The target is an invasion-associated locus B family protein from Hyphomicrobiales.

Target sequence: MSHIDRYIIAFFVFLFVMSTAYADNHDNKPSWDKICETKDVNTICQISFGQNMDYGDQTVWYSRVGVVELNGEQKKLFIHAPLGVKIQSGVLYQIDDNQTNSMPYNACYNVQGCQGLLEIDDTVIQQLKDGNVIKMRFISVNGKAIDASVSLMGFTKAYNK

Starting minibinder: SEEIEELRKDFAEAAKKVKSKKAKKVAKMVANLIIVTIDGDNEEDFKEIKRLQSQIRKDMKKLSNKEKAEVVNFAMVAAQLV

Predicted complex (target, then binder):
């Protein structure tokens, strides 16, 4: 098991600990925000719908849907599924009334579930900027559809931050 | 393995810096959760993961906000040690 795999596992345990400590944060409304990190010559930005969780002097961003950009060029849409999804079905997403698209699962984590990940282009970015809602559909292991939606209000402001 | 035993030693050293006895108990369970998640490969290990998660949830509820912050900080430090 690589050091990166160990770090990913340990980071998800950290997220689990955060969730047990901060279970009843009703005052923190989720919103779109951009978080970037530069390491060596690469800048990775996440533009995502989430919320901050406060623990004393620390703040951690939790998000289940968004866009990841590498150096402003390579763009990927990510969606974290609920637990208990049928992996072969992937994730369906639709921005307003645009074409429904399929997204494969990239990785699954014991506590957080499976992450859908898909390379996207500027057409999809423009749909997110112009749109009102992104709809998502997951298929449970029992074959039932699980539908979710997220408002795109604030996406353009976060993306251009 | 040698790598896992070194990691246990590093986690034990980090746990000494947790001041509250209640928070230290939970921090040690967090350390064990990280270890068994990395190293586990059988049904008994998966049962232990679930047991630790359940117990951590229960014991975290009993902690003050300062004690919770100590456990959260330990978990962050532990993630950097792997």

All structures and binding outcomes here are computed predictions rather than measurements.

## Leu33→Phe and Gln53→Leu

The first variant replaces binder Leu33, which rests on target Val13 and Phe16, and binder Gln53, which also meets Phe16. It is predicted to bind more weakly than the starting design, which remains the incumbent. No reliable pose emerges. Crowding around target Phe16 is possible, but neither substitution can be blamed alone.

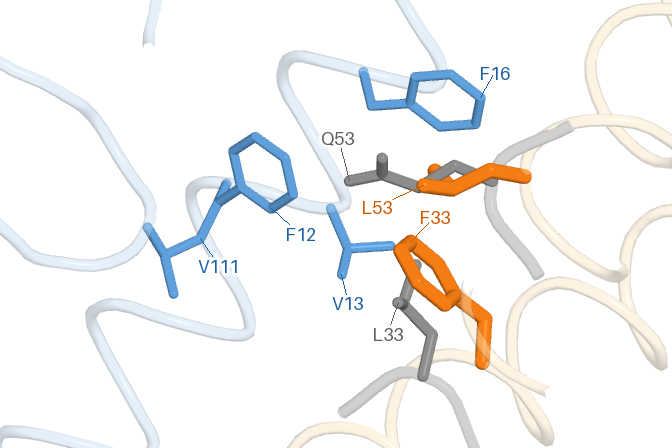
Leu33→Phe and Gln53→Leu, with old side chains gray, new ones orange, and target residues, including Val13 and Phe16, blue. Only one of the repeated predictions is pictured each time, with dashes for its possible hydrogen bonds; a bond that most other predictions lack is treated as absent in the text.

## Ala69→Asp and Met76→Phe

In binder helix 4, Ala69 has no stable partner and Met76 touches target Phe14. For the binder carrying Ala69→Asp and Met76→Phe, predicted association is favored over the incumbent, and both are kept.

The pose shifts. Asp69 hydrogen-bonds to target His26 and Asn28, while Phe76 lies among target Phe14, Met53, Tyr55 and Tyr62. Binder Asn65 and Lys68 also engage His26. A polar anchor on the loop and a ring in an aromatic cluster could each help.

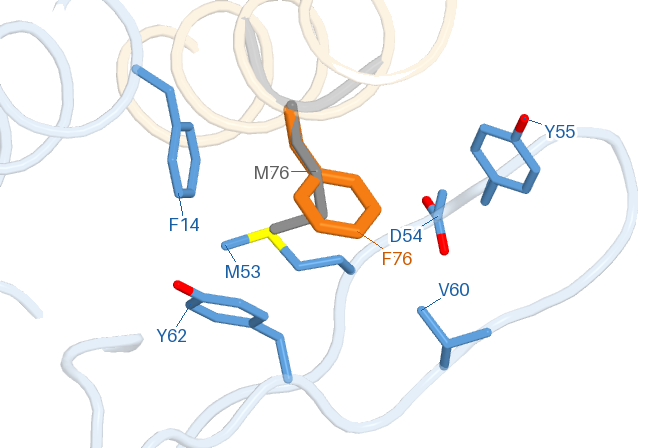
Met76→Phe near target Phe14, Met53, Tyr55 and Tyr62, with the old binder laid onto the new pose.

## Ala15→Val

Binder Ala15, in helix 1, makes no lasting target contact. With Ala15→Val in place, modelled binding is about the same as the incumbent's, and alanine stays. Valine finds no partner either, which probably explains the indifference.

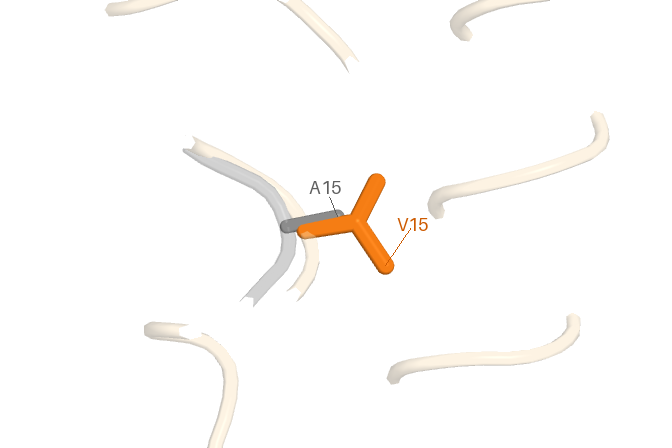
Ala15→Val, with no target residue close enough to draw.

## Asp69→Gln

Binder Asp69 hydrogen-bonds to target His26 and Asn28. Against the target, the Asp69→Gln form is predicted to perform far worse than the incumbent and is dropped. It cannot be placed with confidence; the longer, neutral side chain may be unable to reproduce aspartate's hold on the loop.

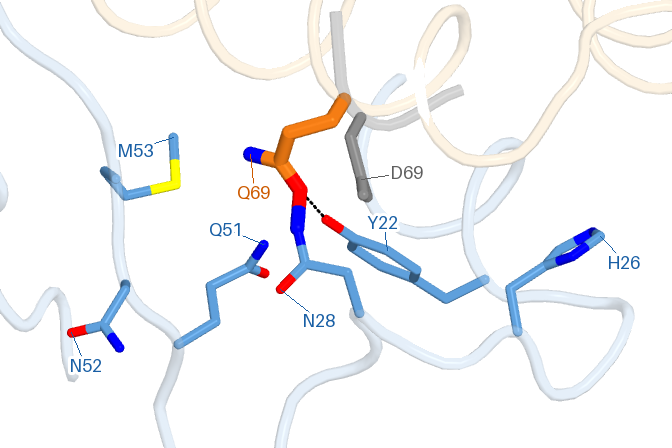
Asp69→Gln near target Tyr22, His26, Asn28 and Gln51.

## Asp69→Thr

Threonine now replaces the same aspartate, the partner of target His26 and Asn28. This substitution is expected to weaken the complex, so Asp69 stays. Thr69 only grazes target Tyr22, and binder Asn65 and Lys68 both lose His26. Aspartate therefore seems to support its neighbors' contacts with the loop as well.

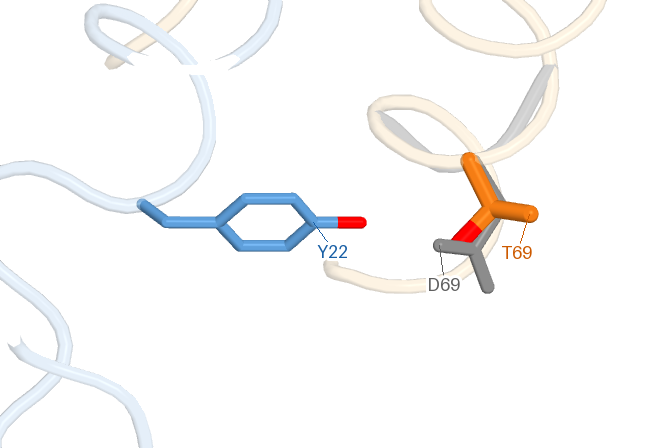
Asp69→Thr beside target Tyr22, with the old binder laid onto the new pose.

## Asp69→Asn and Ala75→Pro

This pair changes the loop-binding Asp69 and binder Ala75, which lies against target Phe14 and Val17. The variant is predicted to show far weaker binding than the incumbent and is discarded. There is no trustworthy pose to inspect. Proline could distort helix 4 and asparagine removes a charge, but their effects cannot be separated.

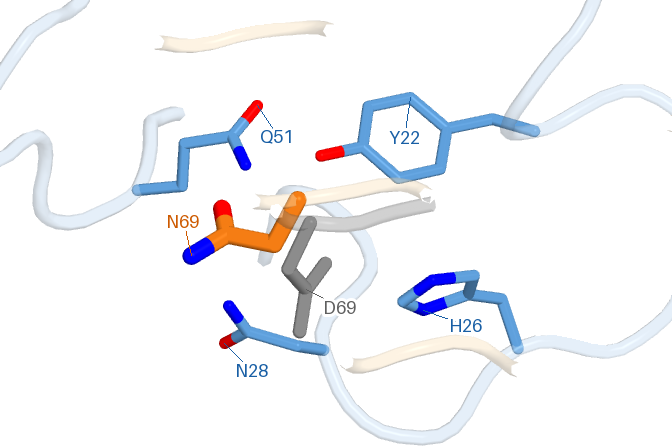
Asp69→Asn laid onto the earlier pose, near target Tyr22, His26, Asn28 and Gln51.

## Asp69→Glu and Phe76→Ser

Binder Asp69 holds target His26 and Asn28, and binder Phe76 occupies the aromatic cluster. For the binder carrying Asp69→Glu and Phe76→Ser, computed association is disfavored relative to the incumbent, and neither is kept.

In a shifted pose, Glu69 has no steady partner and Ser76 retains only target Phe14. Binder Arg57 loses target Phe16, and binder Asn65 loses His26. The longer acid may fit the loop poorly, and serine probably leaves the cluster underfilled.

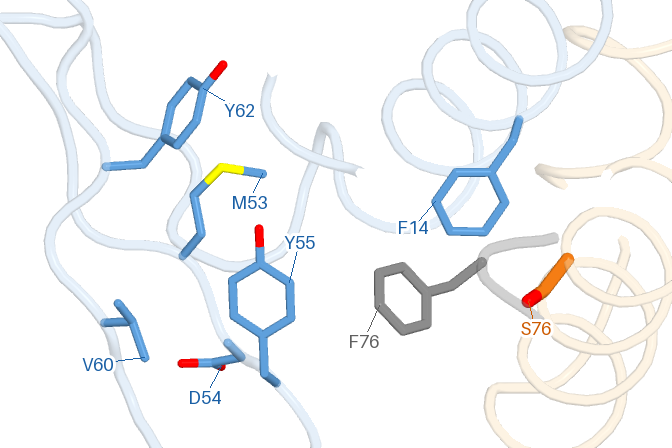
Phe76→Ser among target Phe14, Met53, Tyr55 and Tyr62.

## Leu33→Glu

Binder Leu33, in helix 2, contacts target Val13 and Phe16. With Leu33→Glu in place, predicted binding roughly matches the incumbent's, and leucine is retained. Glutamate keeps Val13 but loses Phe16, while binder Ile34 picks up target Ala10. Glutamate's methylenes and the added contact may make up for the leucine.

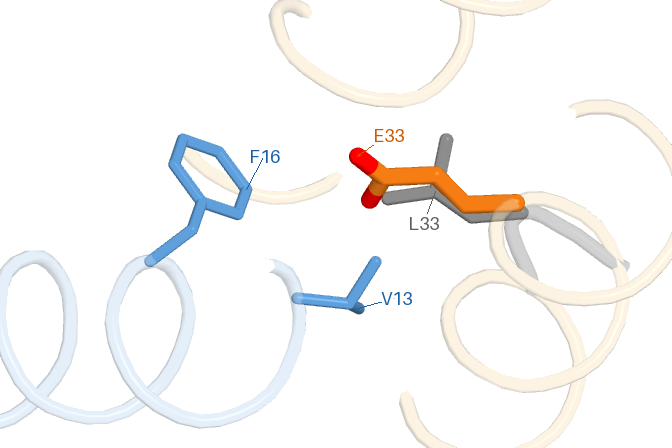
Leu33→Glu beside target Val13 and Phe16.

## Gln55→Glu

Gln55, in binder helix 3, has no persistent contact across the interface. The Gln55→Glu form is predicted to perform on a par with the incumbent and is not adopted. Glutamate is equally unengaged, so its charge probably matters little here.

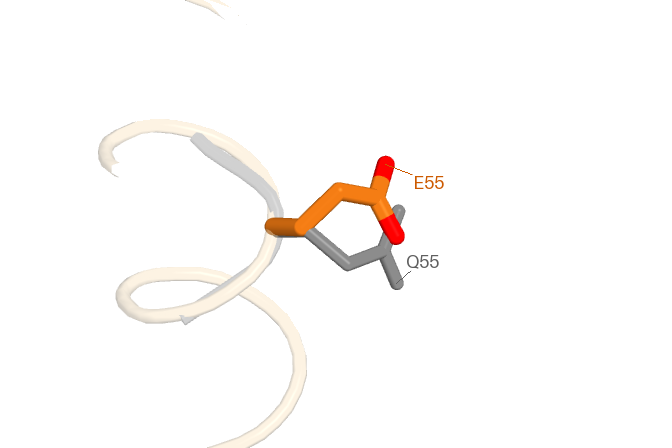
Gln55→Glu, with no target residue near enough to show.

## Ile38→Phe and Ala75→Leu

Binder Ile38, in helix 2, leans on target Arg6 and Ile9, and binder Ala75 on target Phe14 and Val17. Together, Ile38→Phe and Ala75→Leu are expected to weaken the complex greatly, and the incumbent stands. No convincing pose is found. Both add bulk against the target helix, and either might obstruct it.

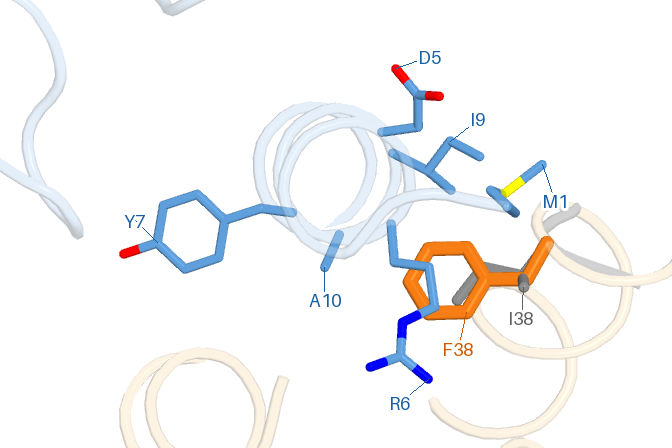
Ile38→Phe laid onto the earlier pose, near target Met1, Arg6, Ile9 and Ala10.

## Gln80→Glu

In the incumbent, Gln80 of helix 4 touches target Tyr55. The Gln80→Glu variant is predicted to show comparable binding and is not carried forward. Glu80 keeps Tyr55 and adds target Val111, and binder Asp69 gains a hydrogen bond to target Tyr22. These extra contacts bring no evident benefit.

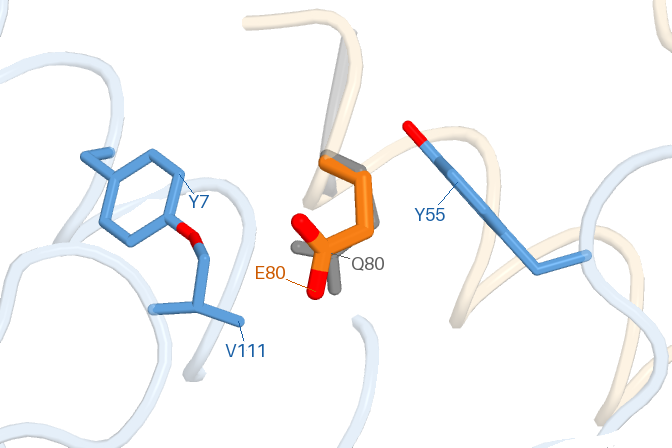
Gln80→Glu near target Tyr7, Tyr55 and Val111.

## Ala75→Gly

This substitution removes the methyl group that binder Ala75 presents to target Phe14 and Val17. For the binder carrying glycine, modelled association is on par with the incumbent, which keeps alanine. Gly75 merely brushes Phe14, suggesting that the methyl's contacts contribute little.

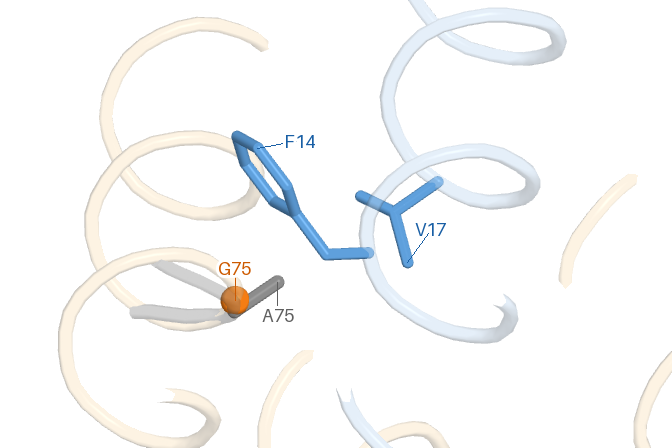
Ala75→Gly facing target Phe14 and Val17.

## Glu13→Lys and Ala79→Met

Binder Glu13, in helix 1, has no regular target partner, while Ala79, in helix 4, touches target Ala10. With Glu13→Lys and Ala79→Met in place, predicted binding is stronger than the incumbent's, and both go forward.

Met79 spreads across target Tyr7, Ala10, Phe11 and Phe14, whereas Lys13 remains unengaged. A flexible nonpolar chain covering this hydrophobic patch is the likelier explanation, although no variant isolates it.

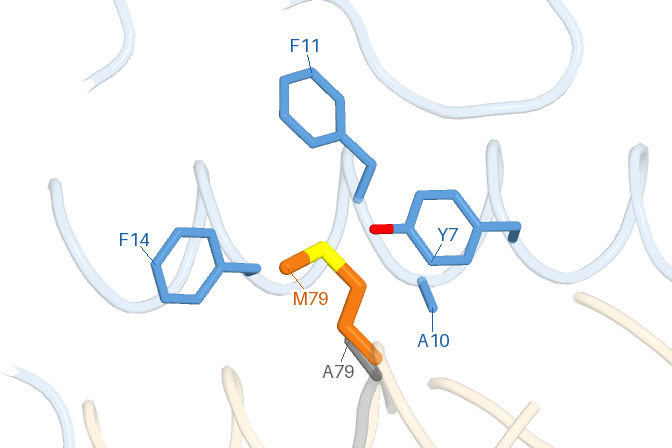
Ala79→Met against target Tyr7, Ala10, Phe11 and Phe14.

## Lys68→Gly

Binder Lys68 lies against target Ala21 and His26. The Lys68→Gly form is predicted to perform far worse than the incumbent, so lysine stays. Gly68 scarcely reaches His26, and binder Val72 loses target Met18 and Tyr22. Glycine removes packing surface and may also loosen helix 4, which could explain losses a turn away.

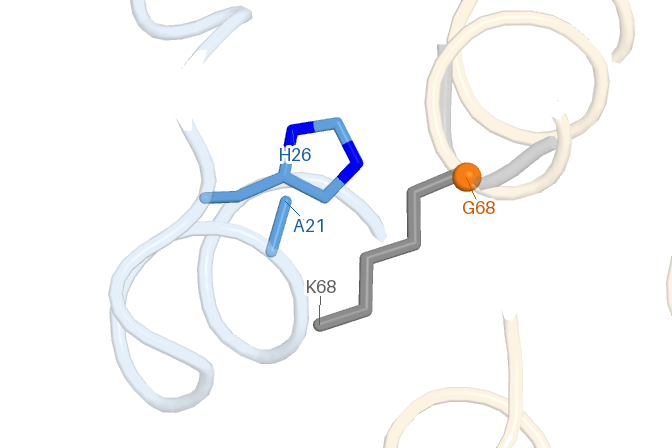
Lys68→Gly beside target Ala21 and His26.

## Ala75→Met

Binder Ala75, facing target Phe14 and Val17, now becomes methionine. The substitution is expected to weaken the complex severely and is rejected. The variant has no dependable pose. Since glycine is tolerated, lack of room is the likely cause, consistent with the earlier pair containing Ala75→Leu.

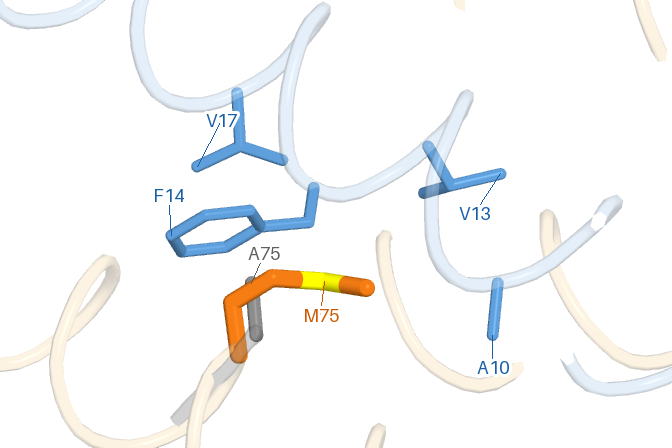
Ala75→Met laid onto the earlier pose, near target Ala10, Val13, Phe14 and Val17.

## Phe46→Glu

Phe46, in binder helix 3, makes no sustained target contact. The Phe46→Glu variant is predicted to bind more strongly than the incumbent and replaces it. Glu46 has no steady partner either, so the contacts do not explain the gain.

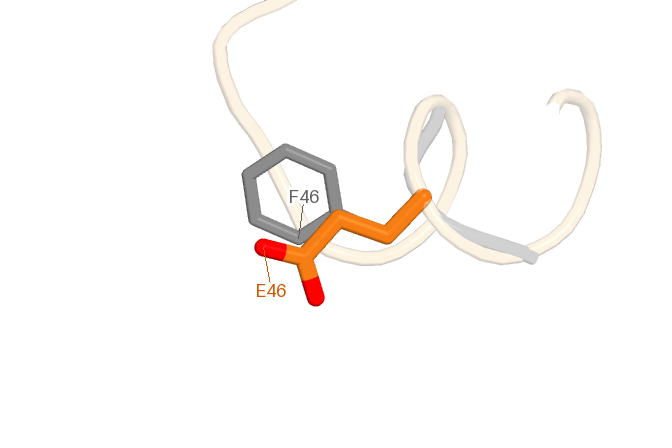
Phe46→Glu, with no target residue within drawing range.

## Gln53→Lys

Binder Gln53, in helix 3, rests on target Phe16. For the binder carrying Gln53→Lys, predicted association is favored over the incumbent, and lysine is kept.

Lys53 still meets Phe16. Elsewhere, binder Asp69 gains packing against target Asn28, and binder Val82 loses a backbone hydrogen bond to target Arg6. Lysine's long chain and positive charge may suit the aromatic ring, though the contacts do not settle this.

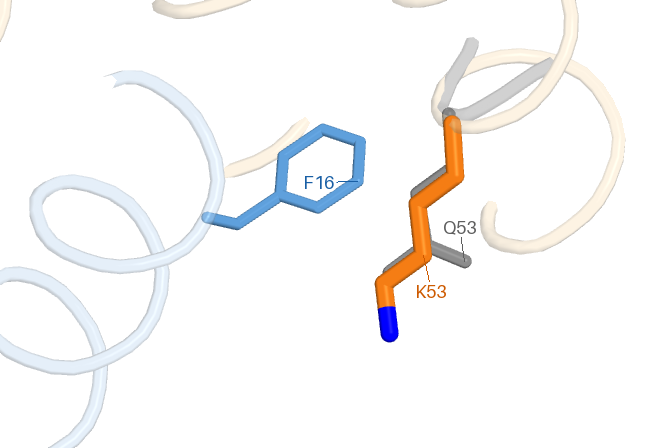
Gln53→Lys beside target Phe16.

## The resulting design

The best design overall is: SEEIEELRKDFAKAAKKVKSKKAKKVAKMVANLIIVTIDGDNEEDEKEIKRLKSQIRKDMKKLSNKEKDEVVNFAFVAMQLV

It carries Glu13→Lys, Phe46→Glu, Gln53→Lys, Ala69→Asp, Met76→Phe and Ala79→Met. Its interface is confidently modelled, and its predicted binding is far better than the starting design's.

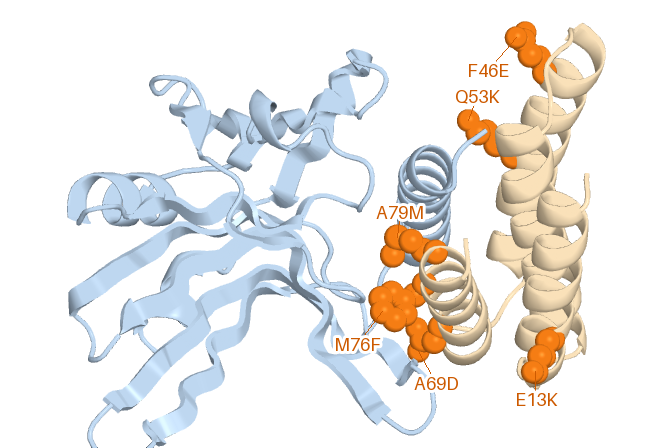
The final complex, with the target pale blue, the binder pale orange and the changed side chains as orange spheres.

## What this target wants

The predictions favor a binder that covers the target's hydrophobic helix while reaching the adjoining loop and strands from helix 4. At the loop around target His26, they favor binder Asp69, a short hydrogen-bonding acid, with the long side chain of Lys68 alongside on target Ala21. They also favor designs with an aromatic ring at binder position 76, bridging target Phe14 and the strands, and methionine at 79, although each arrives with a second substitution. Binder position 75 is best kept small.

Elsewhere on the binder, lysine is preferred to glutamine at 53, against target Phe16, and glutamate to phenylalanine at 46, for reasons unclear. Helix 2 packs along the target helix but tolerates glutamate at 33.

The predictions argue against bulk and probably proline at binder position 75, glycine at 68, and replacing Asp69. Added contacts alone, as with Gln80→Glu, need not improve predicted binding.